Designing a minibinder against a phage XkdN-like protein

The target is a phage XkdN-like protein from Bacillota.

Target sequence: MSKKTKATLAEIIARKKQGEMDKLSVKYYDSEVLGTSIEVRKIPLKKFMSLVEDMEDEGDAVEGLDSMNKLIFEVCPMFREDTKEAMEIYGVKEPTDLPSAILEEQMNEMKDIVEIANTFYGLDKIEADIKKG

Starting binder sequence: SHEKLVEQLREELKKLGASEEEIEEAVRKFLEEVKKVKNPFLAFVQYLYIYFTIVKEVREELEARQ

Predicted structure:
């Protein structure tokens, strides 16, 4: 039987392994605060959902902000570069506090970044329909 | 859930020196905006956005008055 008429499960699995490790999806957020584009990278869905769930589990503003910072730190490589120097300049004790500090606590931009990160999973189409409702 | 955020909103605004009337108006605004949130998956992200936006607005209003 010819594999060329239909993809086999083995072939699909091989493509997934290669794509999973090879090309991360990338999108860009145009930050007004920074006057530059911020790279947002796709992370594994389970990791993304775990970070979102951690945010909800706390249910309070301070821990929720901390969890949002951790999520942004994970999906935006820019905030993981030169962290020791950045921490000193921005006066933060943890590198995961850098996103809100660098973005000058502009929650609209932090929210927008999380929403972009969410679009990698096809969930934004459902969100848009619900939001309009 | 957002009930804890309402409690924290009251406490934070009290620390900022807002009057009882200003605090209750901010709480009404928070609850009104939360009703507009329809996406259950990222609902808490939207709640945090609303919370910190209101805190920032009240802080700026208080600073502008004095």
């Amino acid at each position: 039987m010819s594999k060329k008429t239909k993809a086999t499960l083995a072939e699909i699995i091989a493509r997934k392994k290669q794509g999973e490790m090879d090309k991360l999806s990338v999108k860009y957020y145009d930050s007004e605060v920074l006057g530059t584009s911020i790279e947002v990278r796709k992370i594994p869905l389970k990791k993304f959902m775990s970070l979102v769930e951690d945010m909800e589990d706390e249910g309070d503003a301070v821990e929720g902000l901390d969890s949002m910072n951790k999520l942004i730190f994970e999906v935006c490589p820019m905030f993981r570069e030169d962290t020791k120097e950045a921490m000193e300049i921005y006066g933060v004790k943890e590198p995961t506090d850098l996103p809100s500090a660098i973005l000058e606590e502009q929650m609209n931009e932090m929210k927008d970044i999380v929403e972009i990160a969410n679009t990698f999973y096809g969930l934004d189409k459902i969100e848009a329909d619900i939001k309009k409702g | 859930s957002h009930e804890k955020l309402v409690e924290q909103l009251r406490e934070e605004l009290k620390k900022l020196g807002a009057s009882e009337e200003e605090i209750e108006e901010a709480v009404r605004k928070f609850l009104e905006e939360v009703k507009k949130v329809k996406n259950p998956f990222l609902a808490f992200v939207q709640y945090l956005y609303i919370y910190f936006t209101i805190v920032k607005e009240v802080r700026e209003e208080l600073e502008a008055r004095q």

All the structures and outcomes here are computed predictions, and none has been measured in an experiment.

Adding Leu5Tyr+Phe52Glu to the binder should make binding much weaker. In the starting design, Leu5 rests against the target's Asp60 and Ala61, while Phe52 covers its Ala61, Leu65 and Met107. The candidate has no reliable pose. A carboxylate on that nonpolar patch is probably costly, although the two mutations cannot be judged separately.

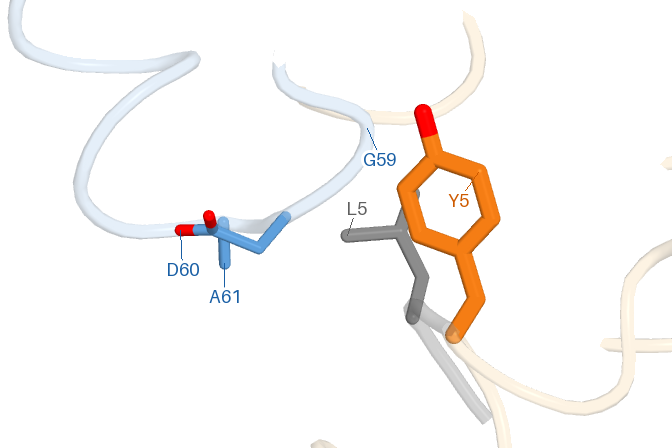
Leu5Tyr overlaid on the earlier pose, with the old side chain in gray, the new one in orange and the target's Gly59, Asp60 and Ala61 in blue. These views use one predicted model apiece and draw its polar contacts as dashes; the description keeps to bonds found in a majority of the models.

Lys4Leu+Leu48Ser is likely detrimental to binding, relative to the starting design. Lys4 lies along the target's Gly59 and Asp60, and Leu48 nestles among its Met55, Ala61, Gly64 and Met68. The new pose is uncertain, but losing a positive charge near an aspartate and leaving a hydrophobic pocket underfilled could both hurt.

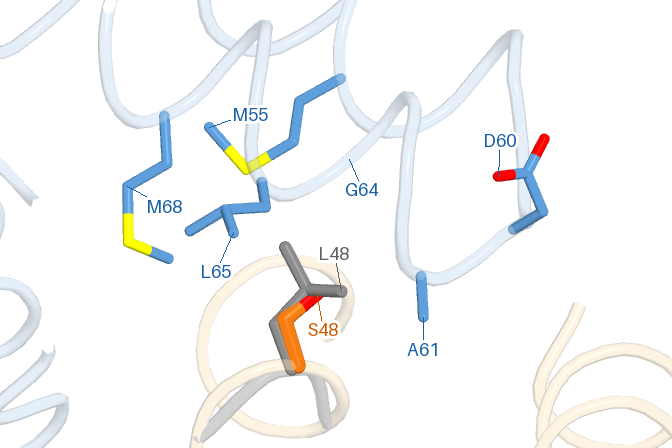
Leu48Ser overlaid on the earlier pose, near the target's Met55, Ala61, Gly64 and Met68.

According to the prediction, Phe52Leu makes the binder worse at holding the target. The model cannot place this candidate with confidence. Since leucine is also hydrophobic, the result suggests that the target's Ala61, Leu65 and Met107 favor the reach or flat face of a ring.

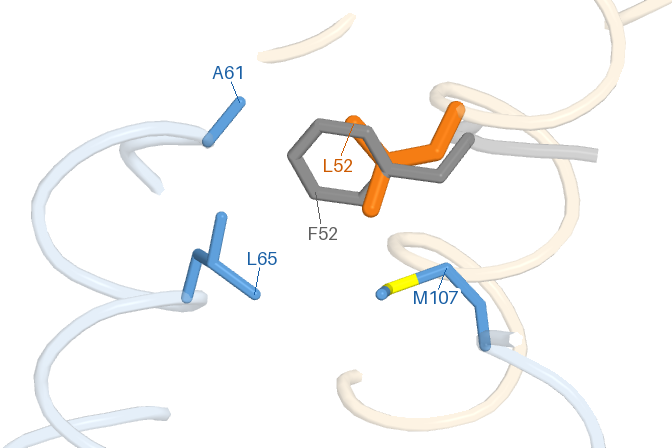
Phe52Leu with the target's Ala61, Leu65 and Met107.

With Lys4Arg+Leu42Lys, predicted binding stays about the same. Arg4 keeps the lysine's contacts, while position 42 stays beside the target's Glu115 and trades Asn118 for Asp124. Nearby, the binder's Asn39 moves its hydrogen bond from the target's Glu127 to the backbone of Leu123, and the binder's Lys38 gains contacts as Phe41 loses touch with the target's Phe48. These shifts may cancel out. The starting sequence remains the working design.

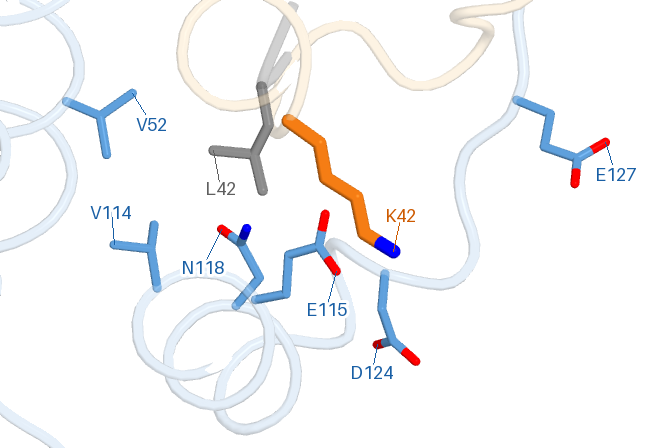
Leu42Lys near the target's Glu115, Asn118 and Asp124.

Tyr51Gln is likely to impair binding relative to the working design. Tyr51 leans on the target's Ala61, and the candidate has no dependable pose. A flexible, polar glutamine may cover that small methyl group less well than a ring does.

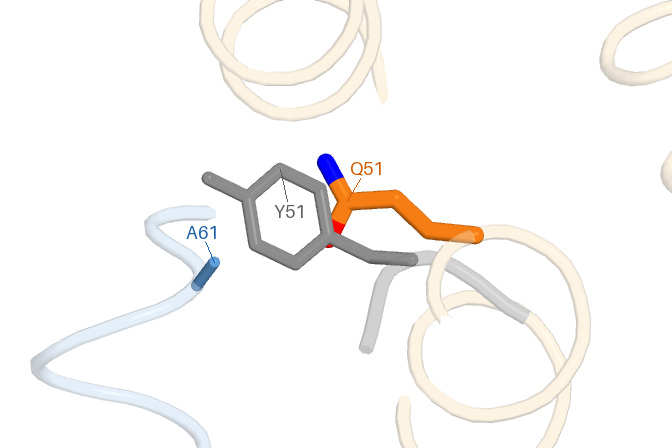
Tyr51Gln beside the target's Ala61.

The prediction is that Lys38Tyr+Tyr49Arg leaves the binder far worse at holding the target. Lys38 touches the target's Lys131, and Tyr49 lies across its Met107, Asn108 and Lys111. Arginine could be repelled by Lys111, but with two mutations and an unresolved pose, that is only an inference.

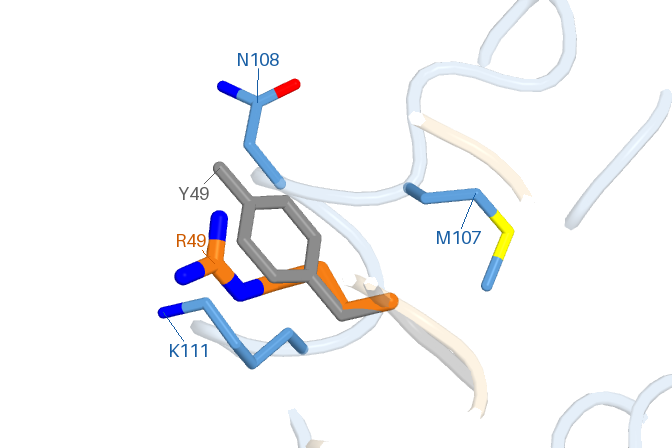
Tyr49Arg overlaid on the earlier pose, with the target's Met107, Asn108 and Lys111.

Adding Phe52Tyr should make binding tighter. The ring still covers the target's Ala61, Leu65 and Met107, and the new hydroxyl forms a hydrogen bond to the backbone of Ala61. The gain plausibly comes from adding a polar anchor without giving up nonpolar contact. This candidate becomes the working design.

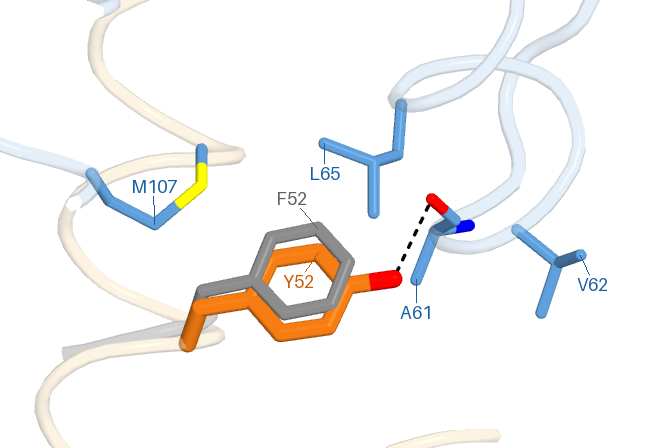
Phe52Tyr with the target's Ala61, Val62, Leu65 and Met107.

Leu5Tyr+Tyr49Pro is likely very detrimental to binding, and no trustworthy pose emerges. Position 49 lies within the binder's third helix, which supplies much of the interface. Proline lacks a backbone amide hydrogen and could distort that helix, though the bulkier residue at position 5 may share the blame.

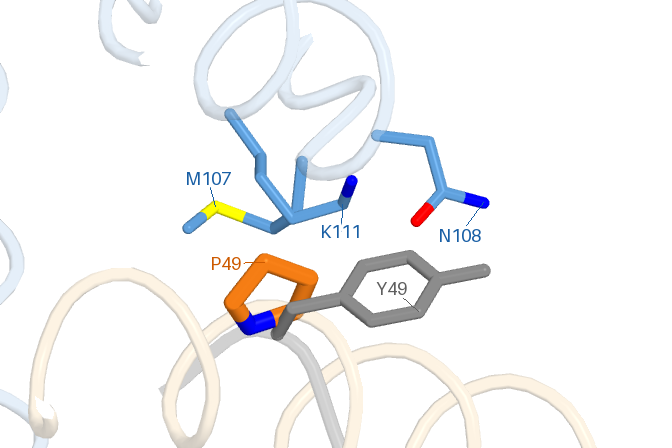
Tyr49Pro near the target's Met107, Asn108 and Lys111.

According to the prediction, Leu5Met+Tyr51Ile greatly loosens the binder's hold. Both original side chains touch the target's Ala61, and the candidate's placement is uncertain. The replacements are still hydrophobic, so shape may matter here as much as polarity.

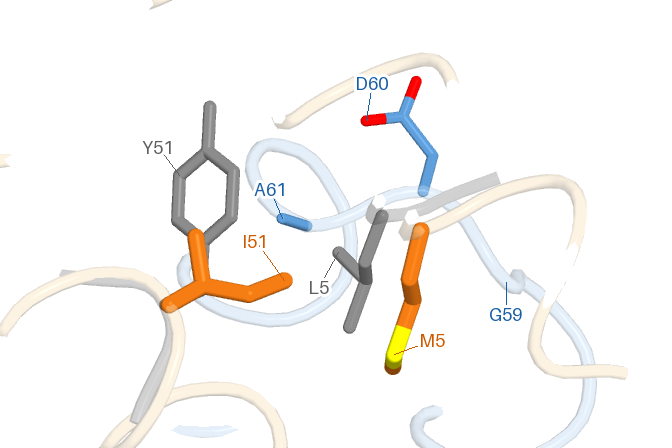
Leu5Met+Tyr51Ile near the target's Gly59, Asp60 and Ala61.

Introducing Lys38Glu+Tyr52Ile should weaken binding. Ile52 reaches only the target's Met107, losing Leu65, Ala61 and the hydrogen bond. Position 38 gives up a backbone hydrogen bond to the target's Lys131 and merely grazes its Glu127. A new hydrogen bond from the binder's Lys4 to the backbone of the target's Glu58 apparently cannot compensate.

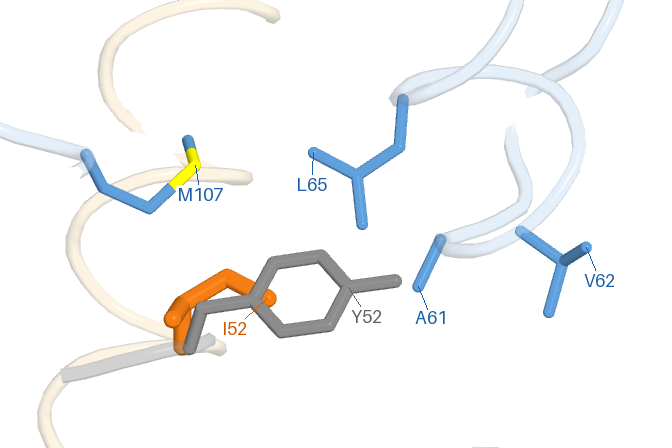
Tyr52Ile with the target's Ala61, Leu65 and Met107.

Thr53Asn is likely unfavorable for binding, relative to the working design. Neither threonine nor asparagine makes a lasting contact with the target here, so the contacts do not explain the result.

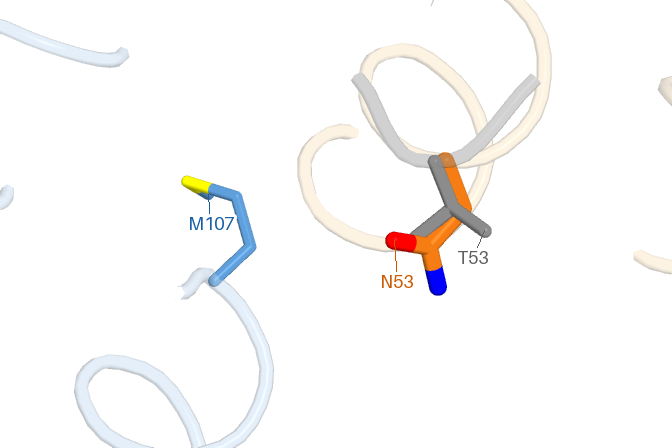
Thr53Asn near the target's Met107.

According to the prediction, Gln46Asp+Tyr49Val makes the binder far better at holding the target. Gln46 touches the target's Lys111 and hydrogen-bonds to its Glu115, whereas Asp46 forms a salt bridge with Lys111, at the price of sitting near the like charge of Glu115. The smaller Val49 retains the target's Met107 and Lys111 but lets go of Asn108. Charge pairing and a more compact fit may both help, and neither is tested alone. Both mutations enter the working design.

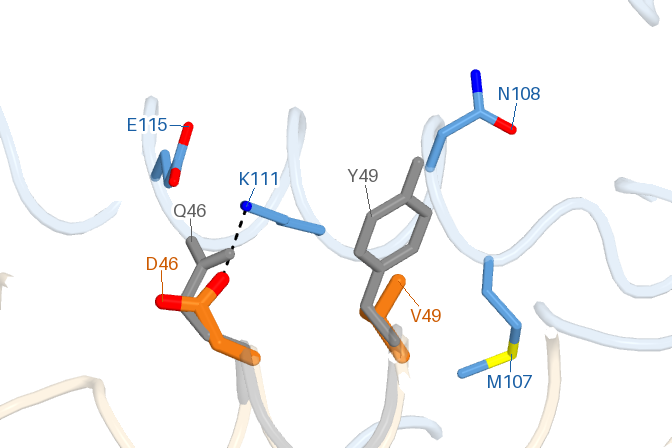
Gln46Asp+Tyr49Val with the target's Met107, Asn108, Lys111 and Glu115.

Adding Lys4Arg+Thr53Asn should tighten binding. Arg4 stays against the target's Gly59 and Asp60 and now forms a salt bridge with Asp60, while Asn53 gains a hydrogen bond to the target's Asn108. Neither bond appeared when these mutations were tried earlier, which shows how much context can matter. Perhaps shrinking the binder's residue 49, one helical turn away, leaves Asn108 accessible. The credit cannot be divided, and both mutations are carried forward.

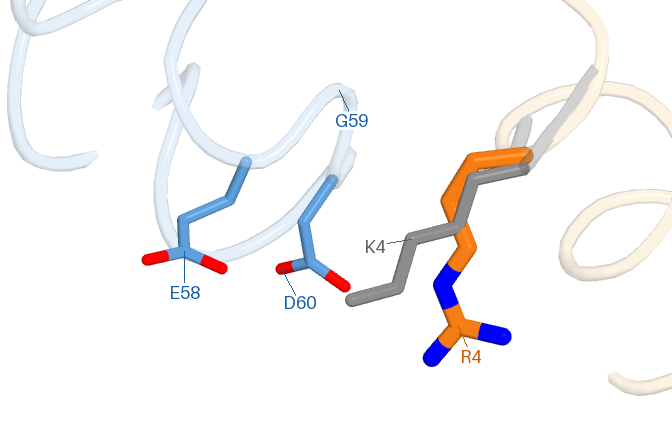
Lys4Arg beside the target's Glu58, Gly59 and Asp60.

Leu5Phe is likely detrimental to binding. Leu5 now touches only the target's Ala61, and phenylalanine reaches Asp60 as well. The extra contact does not account for the loss, though the ring may crowd this spot or shield the aspartate from water.

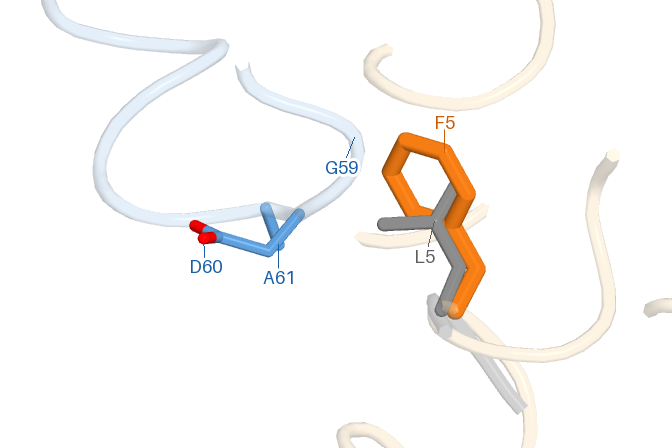
Leu5Phe with the target's Gly59, Asp60 and Ala61.

The model finds that Phe41Ile+Phe44Glu makes the binder worse at holding the target. In the working design, Phe41 projects from a loop into a hydrophobic cluster of the target's Phe48, Met49, Val52, Ile126 and Ile130. Ile41 leaves all of these and meets only Leu123. Glu44 keeps the target's Met55 and Glu56 but loses Gly59, and brings a negative charge to an acidic stretch. Either change could be responsible.

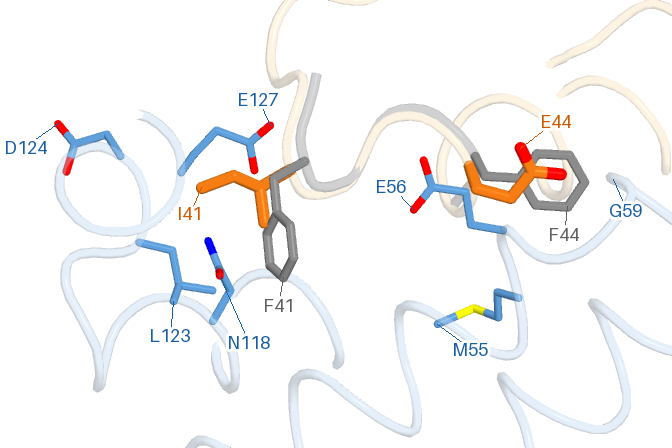
Phe41Ile+Phe44Glu near the target's Met55, Glu56, Gly59 and Leu123.

Adding Phe41Leu+Leu48Tyr should make binding much weaker. Leu41 touches the target's Met49 and Leu123 but abandons the rest of the cluster. Tyr48 keeps the leucine's neighbors and even hydrogen-bonds to the backbone of the target's Met55. That bond may be outweighed by the loss at position 41, by the strain of fitting a larger residue against the target's Gly64, or by both.

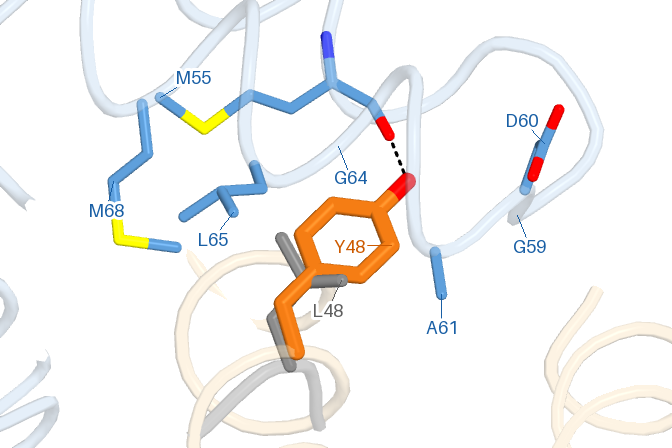
Leu48Tyr among the target's Met55, Ala61, Gly64 and Met68.

Leu48Tyr+Tyr52Leu is likely to be highly detrimental to binding. The pose is too uncertain to read new contacts from, but leucine has neither the ring nor the hydroxyl that Tyr52 presents to the target's Ala61. Putting a tyrosine one turn earlier does not appear to replace them.

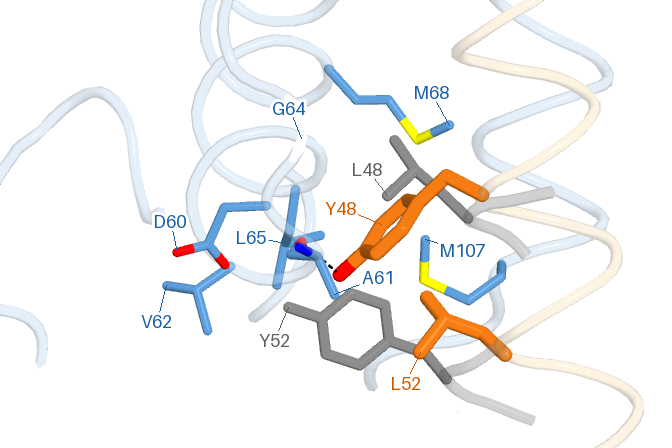
Leu48Tyr+Tyr52Leu with the target's Ala61, Gly64, Leu65, Met68 and Met107.

The best design overall carries Lys4Arg+Gln46Asp+Tyr49Val+Phe52Tyr+Thr53Asn. It has a confidently modelled interface and is predicted to bind far better than the start.

Final binder sequence: SHERLVEQLREELKKLGASEEEIEEAVRKFLEEVKKVKNPFLAFVDYLVIYYNIVKEVREELEARQ

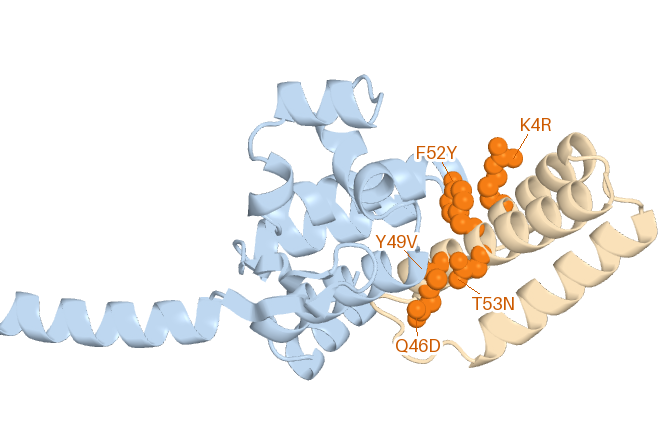
The final complex, with the target in pale blue, the binder in pale orange and the side chains that differ from the start as orange spheres.

For this target, the predictions favor a hydrophobic core of well-matched shapes. On the binder, that means phenylalanine at 41 for the target's cluster around Phe48, phenylalanine at 44 over its Met55, and leucine at 48 between its Met55 and Met68. Tyrosine is favored at 52, where it both covers the target's Leu65 and Met107 and bonds to the backbone of its Ala61. The binder's Leu5 and Tyr51 complete the enclosure of that alanine.

Around this core, the predictions favor complementary polar partners: arginine at binder position 4 for the target's Asp60, aspartate at 46 for its Lys111, and asparagine at 53 for its Asn108, with a compact valine at 49. These gains come in pairs, and Asn53 helps only, if at all, in the later background.

The predictions argue against removing the ring at binder position 51 or 52 and against adding one at 5. With less certainty, because the mutations come in combination, they also disfavor aliphatic residues at 41, serine or tyrosine at 48, glutamate at 44 or 52, and arginine or proline at 49.